# Exploring a minibinder's interface with a COQ10 START domain protein

The target is the coenzyme Q-binding protein COQ10 START domain-containing protein from Phaffomycetaceae.

Target sequence: MLVIRRSQVKAAYGIRAFHSSKPGKFSLLKSLEKSDGEQSFVVKRVLNHPPELFYDVVSDVSQYSKFVPYCTRSFINARDQALQPTEAGLRVGWKSFDEEFVCNLQCDPKKVVIAESVTHSLFEHLYTKWTITPNARKNSCDMELLLKFNFKSALYNRVSSLFAESVSELVIKAFDKRAAQLRREMMKQERA

Starting binder sequence: DEEDEEDETKEELQEEFEKLMEEAQEVVEKLAKENGDEEEIEKLKRGAPKMLLMLPSQIAIVSQ

Computed backbone of the complex, before any changes:
């Protein structure tokens, strides 16, 4: 009876009523199994850029090939009535890897946009959310990046979780440096 | 020179990324050896850099 109630976890308490061994090999297998669901990662930063400028850098996918690592082409296919991108993509080239990724976007200049890839060869779902908010400092903004991923391989989910922070830091660094470059170009023009 | 600085920036980031991809391949190999055969391990190692390259693509496409 208790087991047939699928929405309940009565089986878990029954298992704990008996002592279980702690084998090393079995523990690693359980770790891989725990990594087979959707993984979530959050990064928060304070950036020394106006929020409007940084939002423009993030939302203008058509410029990504200029500064995003391994991005060889980038484009925007569609925009909404407010001229914000709704479908965009990029091409990534590395050795023999040469793939194009197209995503649906929801852009809100005041809040958040979701990018979801529909490519299914290696993953069930990839999801990214940037939140950029003004703060009290001049030429500064608060940035939050939420990354969710669910690859078809539990091993890949585990590995990607171990590297998600480092990859996110490199990507944020690319956007930060791009924003700094644009600010320097504007200052050169204003100095004249 | 500003042009030299821009080229060095993207190239520097790619070098850092490549190190992450190599580390991911090593981690995949270690984890897979406990649970897979050699053929599956090599397939998974080839895929690990692709996973890391896909994450930046998704991270880069979202706005406020």
């Amino acid at each position: 009876m208790l087991v047939i109630r699928r929405s309940q976890v009565k089986a878990a308490y029954g298992i704990r009523a008996f002592h279980s061994s702690k084998p090393g090999k079995f523990s690693l297998l359980k770790s891989l199994e725990k990594s087979d669901g959707e993984q979530s990662f959050v990064v928060k930063r304070v950036l020394n850029h106006p929020p409007e400028l940084f939002y423009d850098v993030v939302s203008d996918v058509s410029q990504y090939s200029k500064f995003v690592p391994y991005c060889t082409r980038s484009f925007i296919n569609a925009r909404d009535q407010a001229l914000q991108p709704t479908e965009a993509g990029l091409r990534v080239g590395w050795k023999s890897f040469d793939e194009e990724f197209v995503c649906n976007l929801q852009c809100d200049p005041k809040k958040v946009v979701i990018a979801e890839s529909v490519t299914h060869s290696l993953f069930e779902h990839l999801y990214t959310k940037w939140t950029i908010t003004p703060n009290a400092r001049k030429n500064s903004c608060d940035m939050e990046l939420l990354l969710k991923f669910n690859f078809k391989s539990a091993l890949y989910n585990r590995v990607s979780s171990l590297f998600a922070e480092s990859v996110s830091e490199l990507v944020i660094k690319a956007f930060d440096k791009r924003a700094a470059q644009l600010r320097r170009e504007m200052m050169k023009q204003e100095r004249a | 020179d500003e042009e030299d600085e821009e080229d060095e920036t993207k190239e520097e980031l790619q070098e850092e990324f490549e190190k992450l991809m190599e580390e991911a391949q090593e981690v995949v190999e270690k984890l897979a050896k406990e649970n897979g055969d050699e053929e599956e391990i090599e397939k998974l190692k080839r895929g690990a850099p692709k996973m890391l390259l896909m994450l930046p693509s998704q991270i880069a496409i979202v706005s406020q």

All structures and binding effects here are predictions from computer-built interfaces, not measurements.

## The end of helix 2 and the middle of helix 1

The first variant changes the binder's serine 57, which rests against target Leu90, to lysine. Predicted affinity holds steady, so the starting design remains the parent, the best design so far. Lys57 also reaches target Phe101 in a shifted pose, but placing a charge among nonpolar residues may cancel that gain.

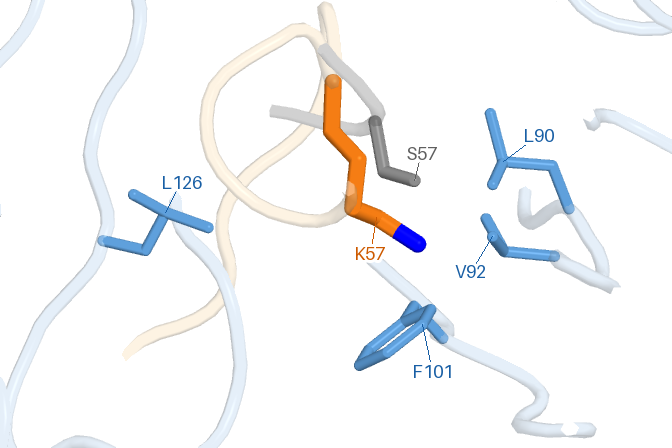
Serine 57 to lysine, with the old side chain in gray, the new one in orange, and target Leu90, Val92, Phe101 and Leu126 in blue. Dashes in these pictures mark polar contacts in a single prediction; the description keeps to bonds found in a majority of the models.

Next come glutamine 14 to glutamate, asparagine 35 to isoleucine and isoleucine 61 to leucine. Gln14 contacts target Pro69 and Tyr70, Asn35 has no stable partner, and Ile61 touches target Leu105. With predicted affinity about the same, the parent stays. Glu14 preserves the old contacts, Ile35's backbone hydrogen-bonds to target Lys25, and Leu61 moves to target Gly89, Leu90, Phe101 and Cys103, perhaps trading one hydrophobic patch for another.

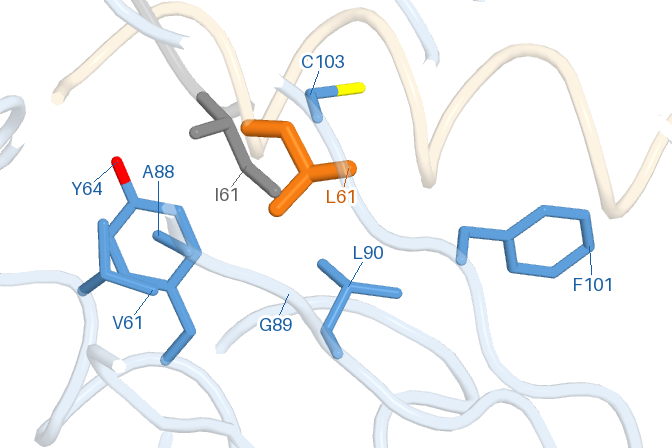
Isoleucine 61 to leucine, near target Gly89, Leu90, Phe101 and Cys103.

Phenylalanine 17 to aspartate replaces a binder ring that lies against target Tyr70, Val167 and Leu170. Predicted affinity decreases sharply, and the mutation is discarded. No reliable binding pose emerges, probably because a small, charged side chain cannot cover this hydrophobic surface.

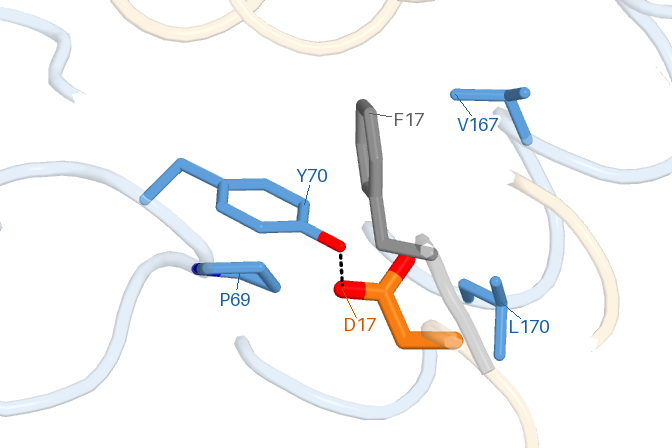
Phenylalanine 17 to aspartate, with target Pro69, Tyr70, Val167 and Leu170.

Isoleucine 61 to leucine returns alongside valine 62 to glycine; the old residues touch target Leu105 and Trp130, respectively. The pair leaves predicted affinity level and is not kept. Leu61 again finds target Gly89, Leu90 and Cys103, while Gly62 only grazes target Ala115. Either the valine contributes little or the leucine compensates for its loss.

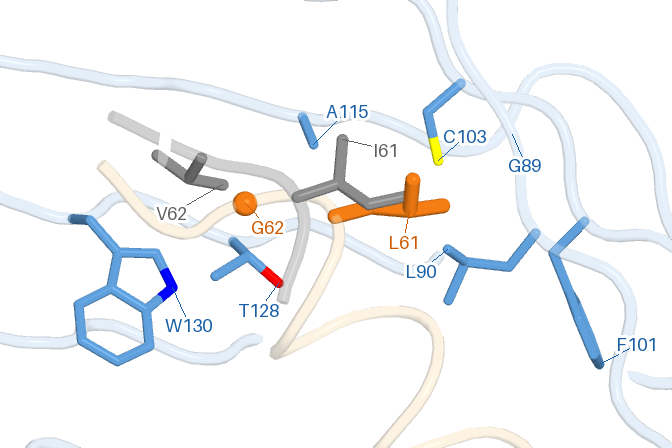
Isoleucine 61 to leucine and valine 62 to glycine, with target Leu90, Cys103, Ala115 and Trp130.

## The beginnings of both helices

One variant combines glutamate 5 to alanine, glutamate 6 to lysine and leucine 44 to proline. Glu5 forms a salt bridge with target Arg184, and Glu6 hydrogen-bonds to target Gln181. Leu44 lies against target Leu155 and Tyr156, bonding to the latter through its backbone.

Predicted affinity decreases, so the parent stands. Ala5 and Pro44 have no lasting contacts, Lys6 merely brushes target Gln181, and binder residues 49 to 51 lose some aromatic partners. Proline may distort helix 2, though the lost salt bridge could also matter.

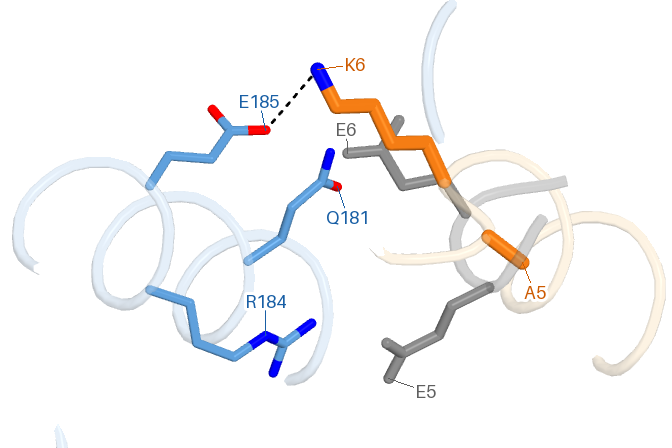
Glutamate 5 to alanine and glutamate 6 to lysine, beside target Gln181, Arg184 and Glu185.

Lysine 43 to glutamate reverses the charge of a binder residue that hardly reaches target Tyr156. Here predicted affinity increases, and the variant becomes the parent. Glu43 is just as peripheral, and the shifted pose loses packing against target Leu90 and Leu147, so the contacts do not explain the gain.

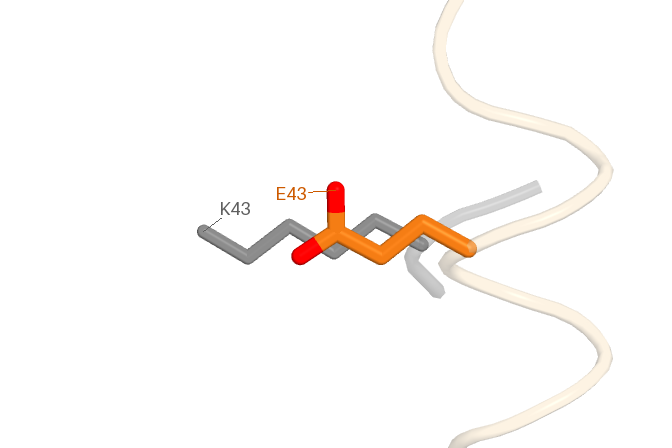
Lysine 43 to glutamate, with no target residue near enough to show.

## Along helix 1 and the end of helix 2

The next mutations are threonine 9 to isoleucine, proline 56 to glutamine and serine 63 to alanine. Thr9 touches target Lys177, and Pro56 touches target Val167. Ser63 contacts target Asn104 and shares a backbone hydrogen bond with target Glu116.

Together they increase predicted affinity, and all three are carried forward. In the altered pose, Ile9 still meets target Lys177, Gln56 hydrogen-bonds to the backbone of target Pro69, and Ala63 sits loosely near target Cys107 and Val113. Replacing a helical proline while adding a hydrogen bond is a plausible benefit, but no mutation can be credited alone.

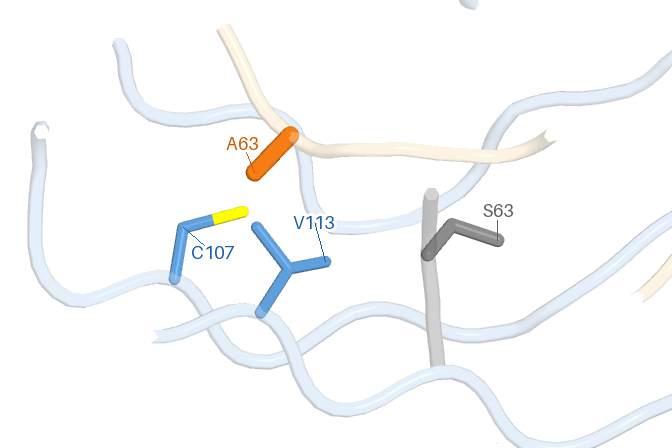
Serine 63 to alanine, with the old binder overlaid on the new pose near target Cys107 and Val113.

Another variant makes three changes: glutamate 6 to glutamine, leucine 13 to arginine and glutamate 16 to aspartate. Glu6 hydrogen-bonds to target Gln181, Leu13 covers target Leu170, Lys173 and Ala174, and Glu16 pairs with that same lysine.

There is no appreciable change in predicted affinity, and none is adopted. Gln6 loses the hydrogen bond, and Asp16 exchanges the salt bridge for contact with target Leu170. Arg13 approaches the positive target residues Lys173 and Lys177, yet its long carbon chain may preserve enough packing to be tolerated.

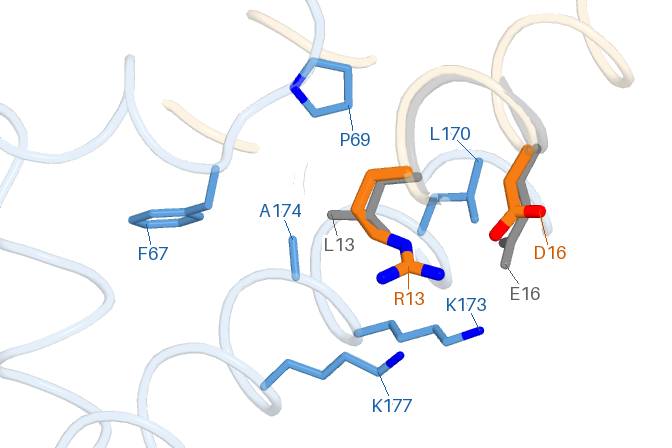
Leucine 13 to arginine and glutamate 16 to aspartate, with target Pro69, Leu170, Lys173 and Lys177.

Serine 57 to methionine is then paired with valine 62 to glycine. In this parent, Ser57 touches target Phe101, while Val62 touches target Val58 and Trp130. Predicted affinity increases, making this variant the new parent.

Met57 nestles among target Val68, Cys71, Leu90, Val92 and Phe101, whereas Gly62 makes only glancing contacts. A long, uncharged side chain probably suits this pocket better than serine or lysine. However, the methionine is never tested alone, and the earlier variants at both positions have a different parent.

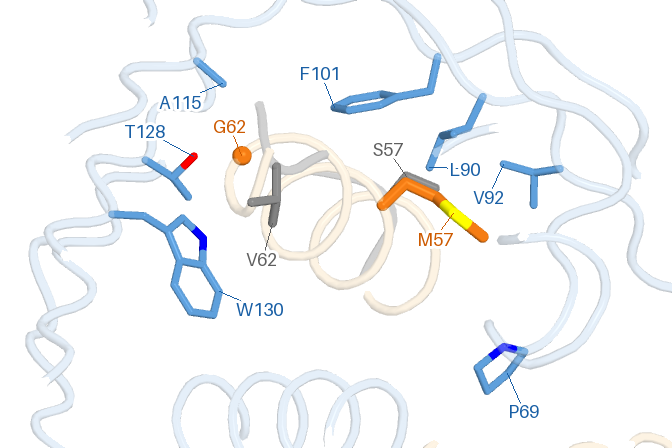
Serine 57 to methionine and valine 62 to glycine, with target Leu90, Val92, Phe101 and Trp130.

## Around target Trp130 and Tyr156

Glutamate 6 to aspartate, glutamine 14 to glutamate and isoleucine 59 to valine come together. Glu6 now forms salt bridges with target Lys66 and Arg178, and Gln14 rests on target Pro69 and Tyr70. Ile59 sits among target Trp130, Leu145, Leu147, Val167, Ser168 and Val171.

Predicted affinity is essentially unchanged, so the parent is retained. Asp6 keeps the bridge to target Arg178, and Val59 lets go of target Val167 and Ser168. New hydrogen bonds, from Asp6 to target Gln181 and from Glu14 to target Tyr70, may offset the losses.

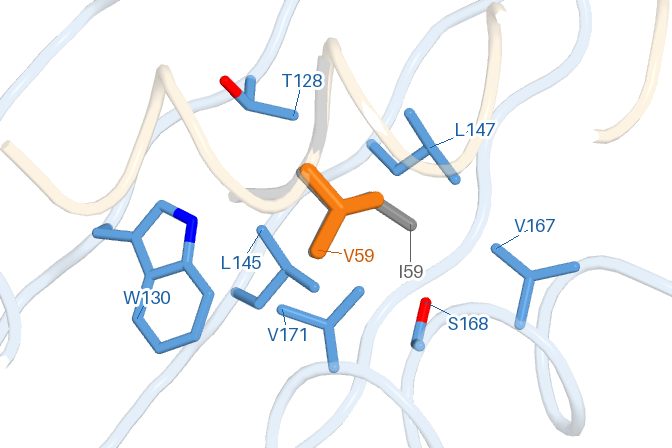
Isoleucine 59 to valine, among target Trp130, Leu145, Leu147 and Val171.

Methionine 51 to serine shortens a binder side chain that contacts target Phe151, Tyr156, Val159 and Ser160. The variant roughly matches the parent in predicted affinity and is set aside. Ser51 retains only target Tyr156 and Val159, suggesting that methionine's extra reach contributes little.

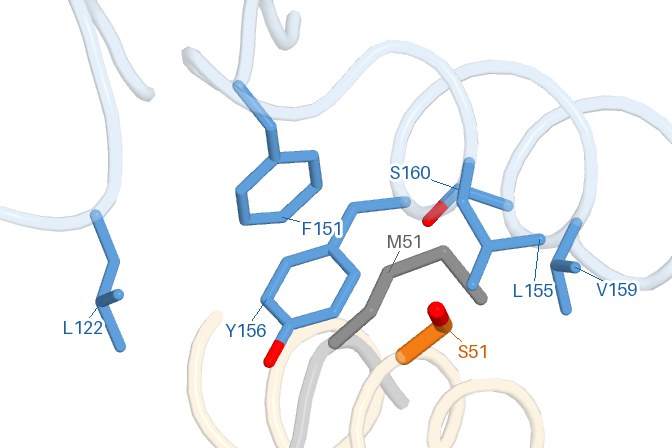
Methionine 51 to serine, with target Phe151, Tyr156, Val159 and Ser160.

Alanine 48 to isoleucine is tried with isoleucine 59 to valine. Ala48 skims target Tyr156, and Ile59 occupies the pocket beside target Trp130. This combination decreases predicted affinity and is dropped.

Ile48 packs against target Tyr156 and Val159, but Val59 retains packing only with target Leu147 and Val171. Binder Met21, Val28 and Leu52 also lose contacts. Since Val59 is tolerated in an earlier variant, added bulk at position 48 may be unsettling the fit, alone or together with the valine.

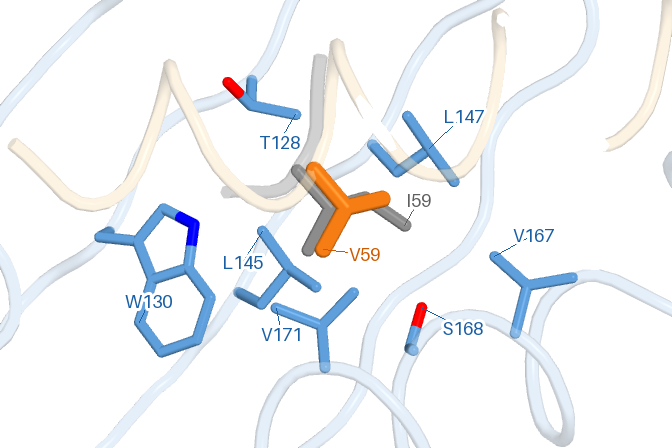
Isoleucine 59 to valine, with target Trp130, Leu147, Val167 and Val171.

Arginine 46 to glutamate is the next partner for isoleucine 59 to valine. Unlike the enclosed Ile59, Arg46 has no consistent target contact. Predicted affinity stays about where it is, and the parent is kept. Glu46 just brushes target Trp94, while Val59 holds target Trp130, Leu145, Leu147 and Val171, which appears to be enough packing.

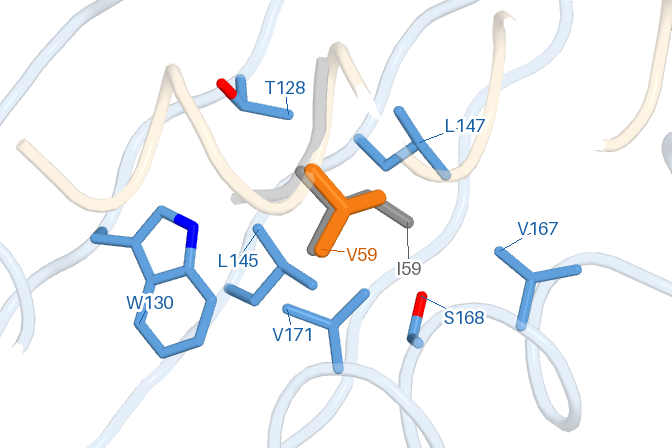
Isoleucine 59 to valine, beside target Trp130, Leu145, Ser168 and Val171.

## The helix 1 tip and the surface around target Tyr70

At the binder's tip, glutamate 2 to aspartate accompanies glutamate 5 to valine. Glu2 lies by the like-charged target Glu185, and Glu5 touches target Gln181 and bridges to target Arg184. The effect on predicted affinity is negligible, and neither is retained. Asp2 remains near the same negative charge, and Val5 keeps only the glutamine contact, so this salt bridge seems dispensable.

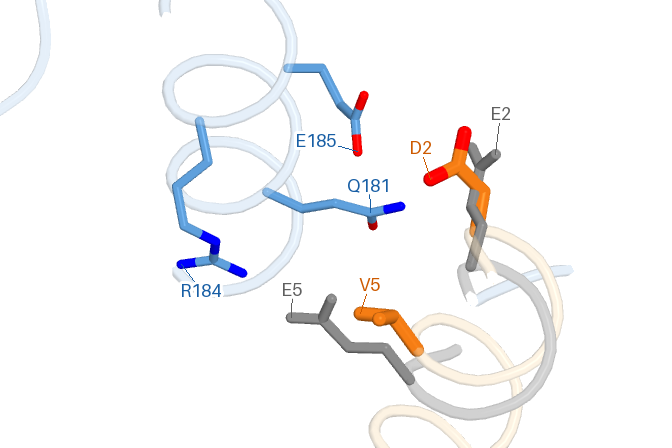
Glutamate 2 to aspartate and glutamate 5 to valine, with target Gln181, Arg184 and Glu185.

A further variant joins phenylalanine 17 to glutamate, leucine 52 to tyrosine and leucine 53 to phenylalanine. Phe17 contacts target Tyr70 and Leu170, Leu52 contacts target Phe163, and Leu53 lies among target Tyr70, Val92, Trp94 and Phe97.

The result is a decrease in predicted affinity, leaving the parent in place. Glu17 and Phe53 keep the same neighbors, Tyr52 moves to target Val167, and binder Met21, Leu44 and Met54 lose some packing. An unfavorable charge at position 17 would agree with the aspartate result, though the two larger rings could also contribute.

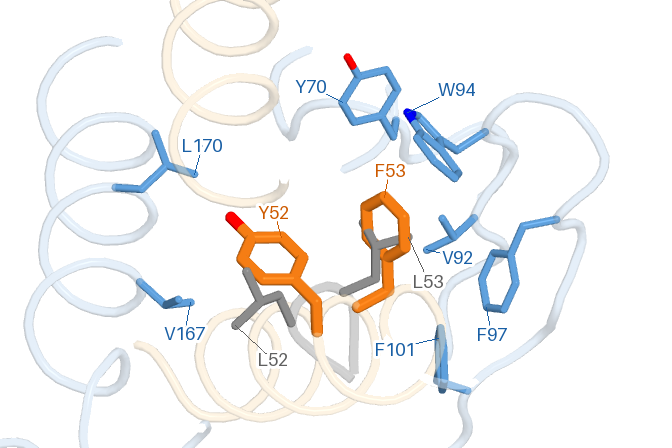
Leucine 52 to tyrosine and leucine 53 to phenylalanine, with target Tyr70, Trp94, Phe97 and Val167.

## The whole interface

The best design carries threonine 9 to isoleucine, lysine 43 to glutamate, proline 56 to glutamine, serine 57 to methionine, valine 62 to glycine and serine 63 to alanine. Its predicted affinity is far above that of the starting design, and its interface is modelled with confidence.

Final binder sequence: DEEDEEDEIKEELQEEFEKLMEEAQEVVEKLAKENGDEEEIEELKRGAPKMLLMLQMQIAIGAQ

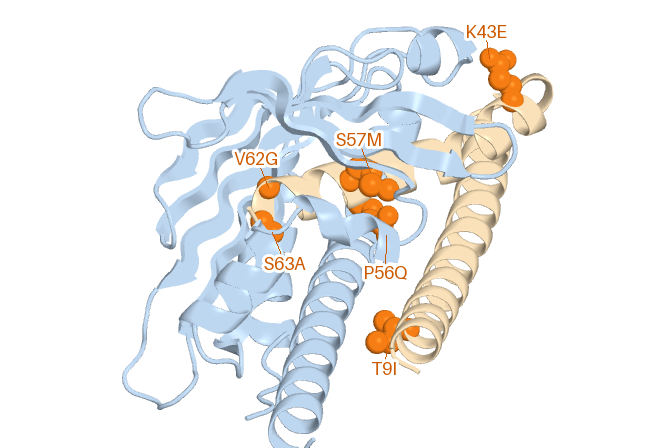
The final complex, with the target in pale blue, the binder in pale orange and the mutated side chains as orange spheres.

Against this target, the predictions favor hydrophobic packing from both binder helices. On helix 1, that means a large nonpolar residue such as Phe17 against target Tyr70 and Leu170. On helix 2, the favored design places Leu53 by target Trp94 and Phe97, a long, uncharged Met57 by target Leu90 and Phe101, and Ile59 by target Trp130, where valine can also serve. It includes a helix-compatible hydrogen-bond donor, Gln56, facing the backbone of target Pro69. Support for Gln56 and Met57 comes from combined mutations, whereas Glu43 is favored on its own, for reasons that remain unclear.

The predictions are more forgiving at binder position 51 and at the salt bridges made by Glu5 and Glu16. They argue against an acidic residue at position 17 and, less certainly, against proline at 44, extra bulk at 48, and aromatic rings at both 52 and 53.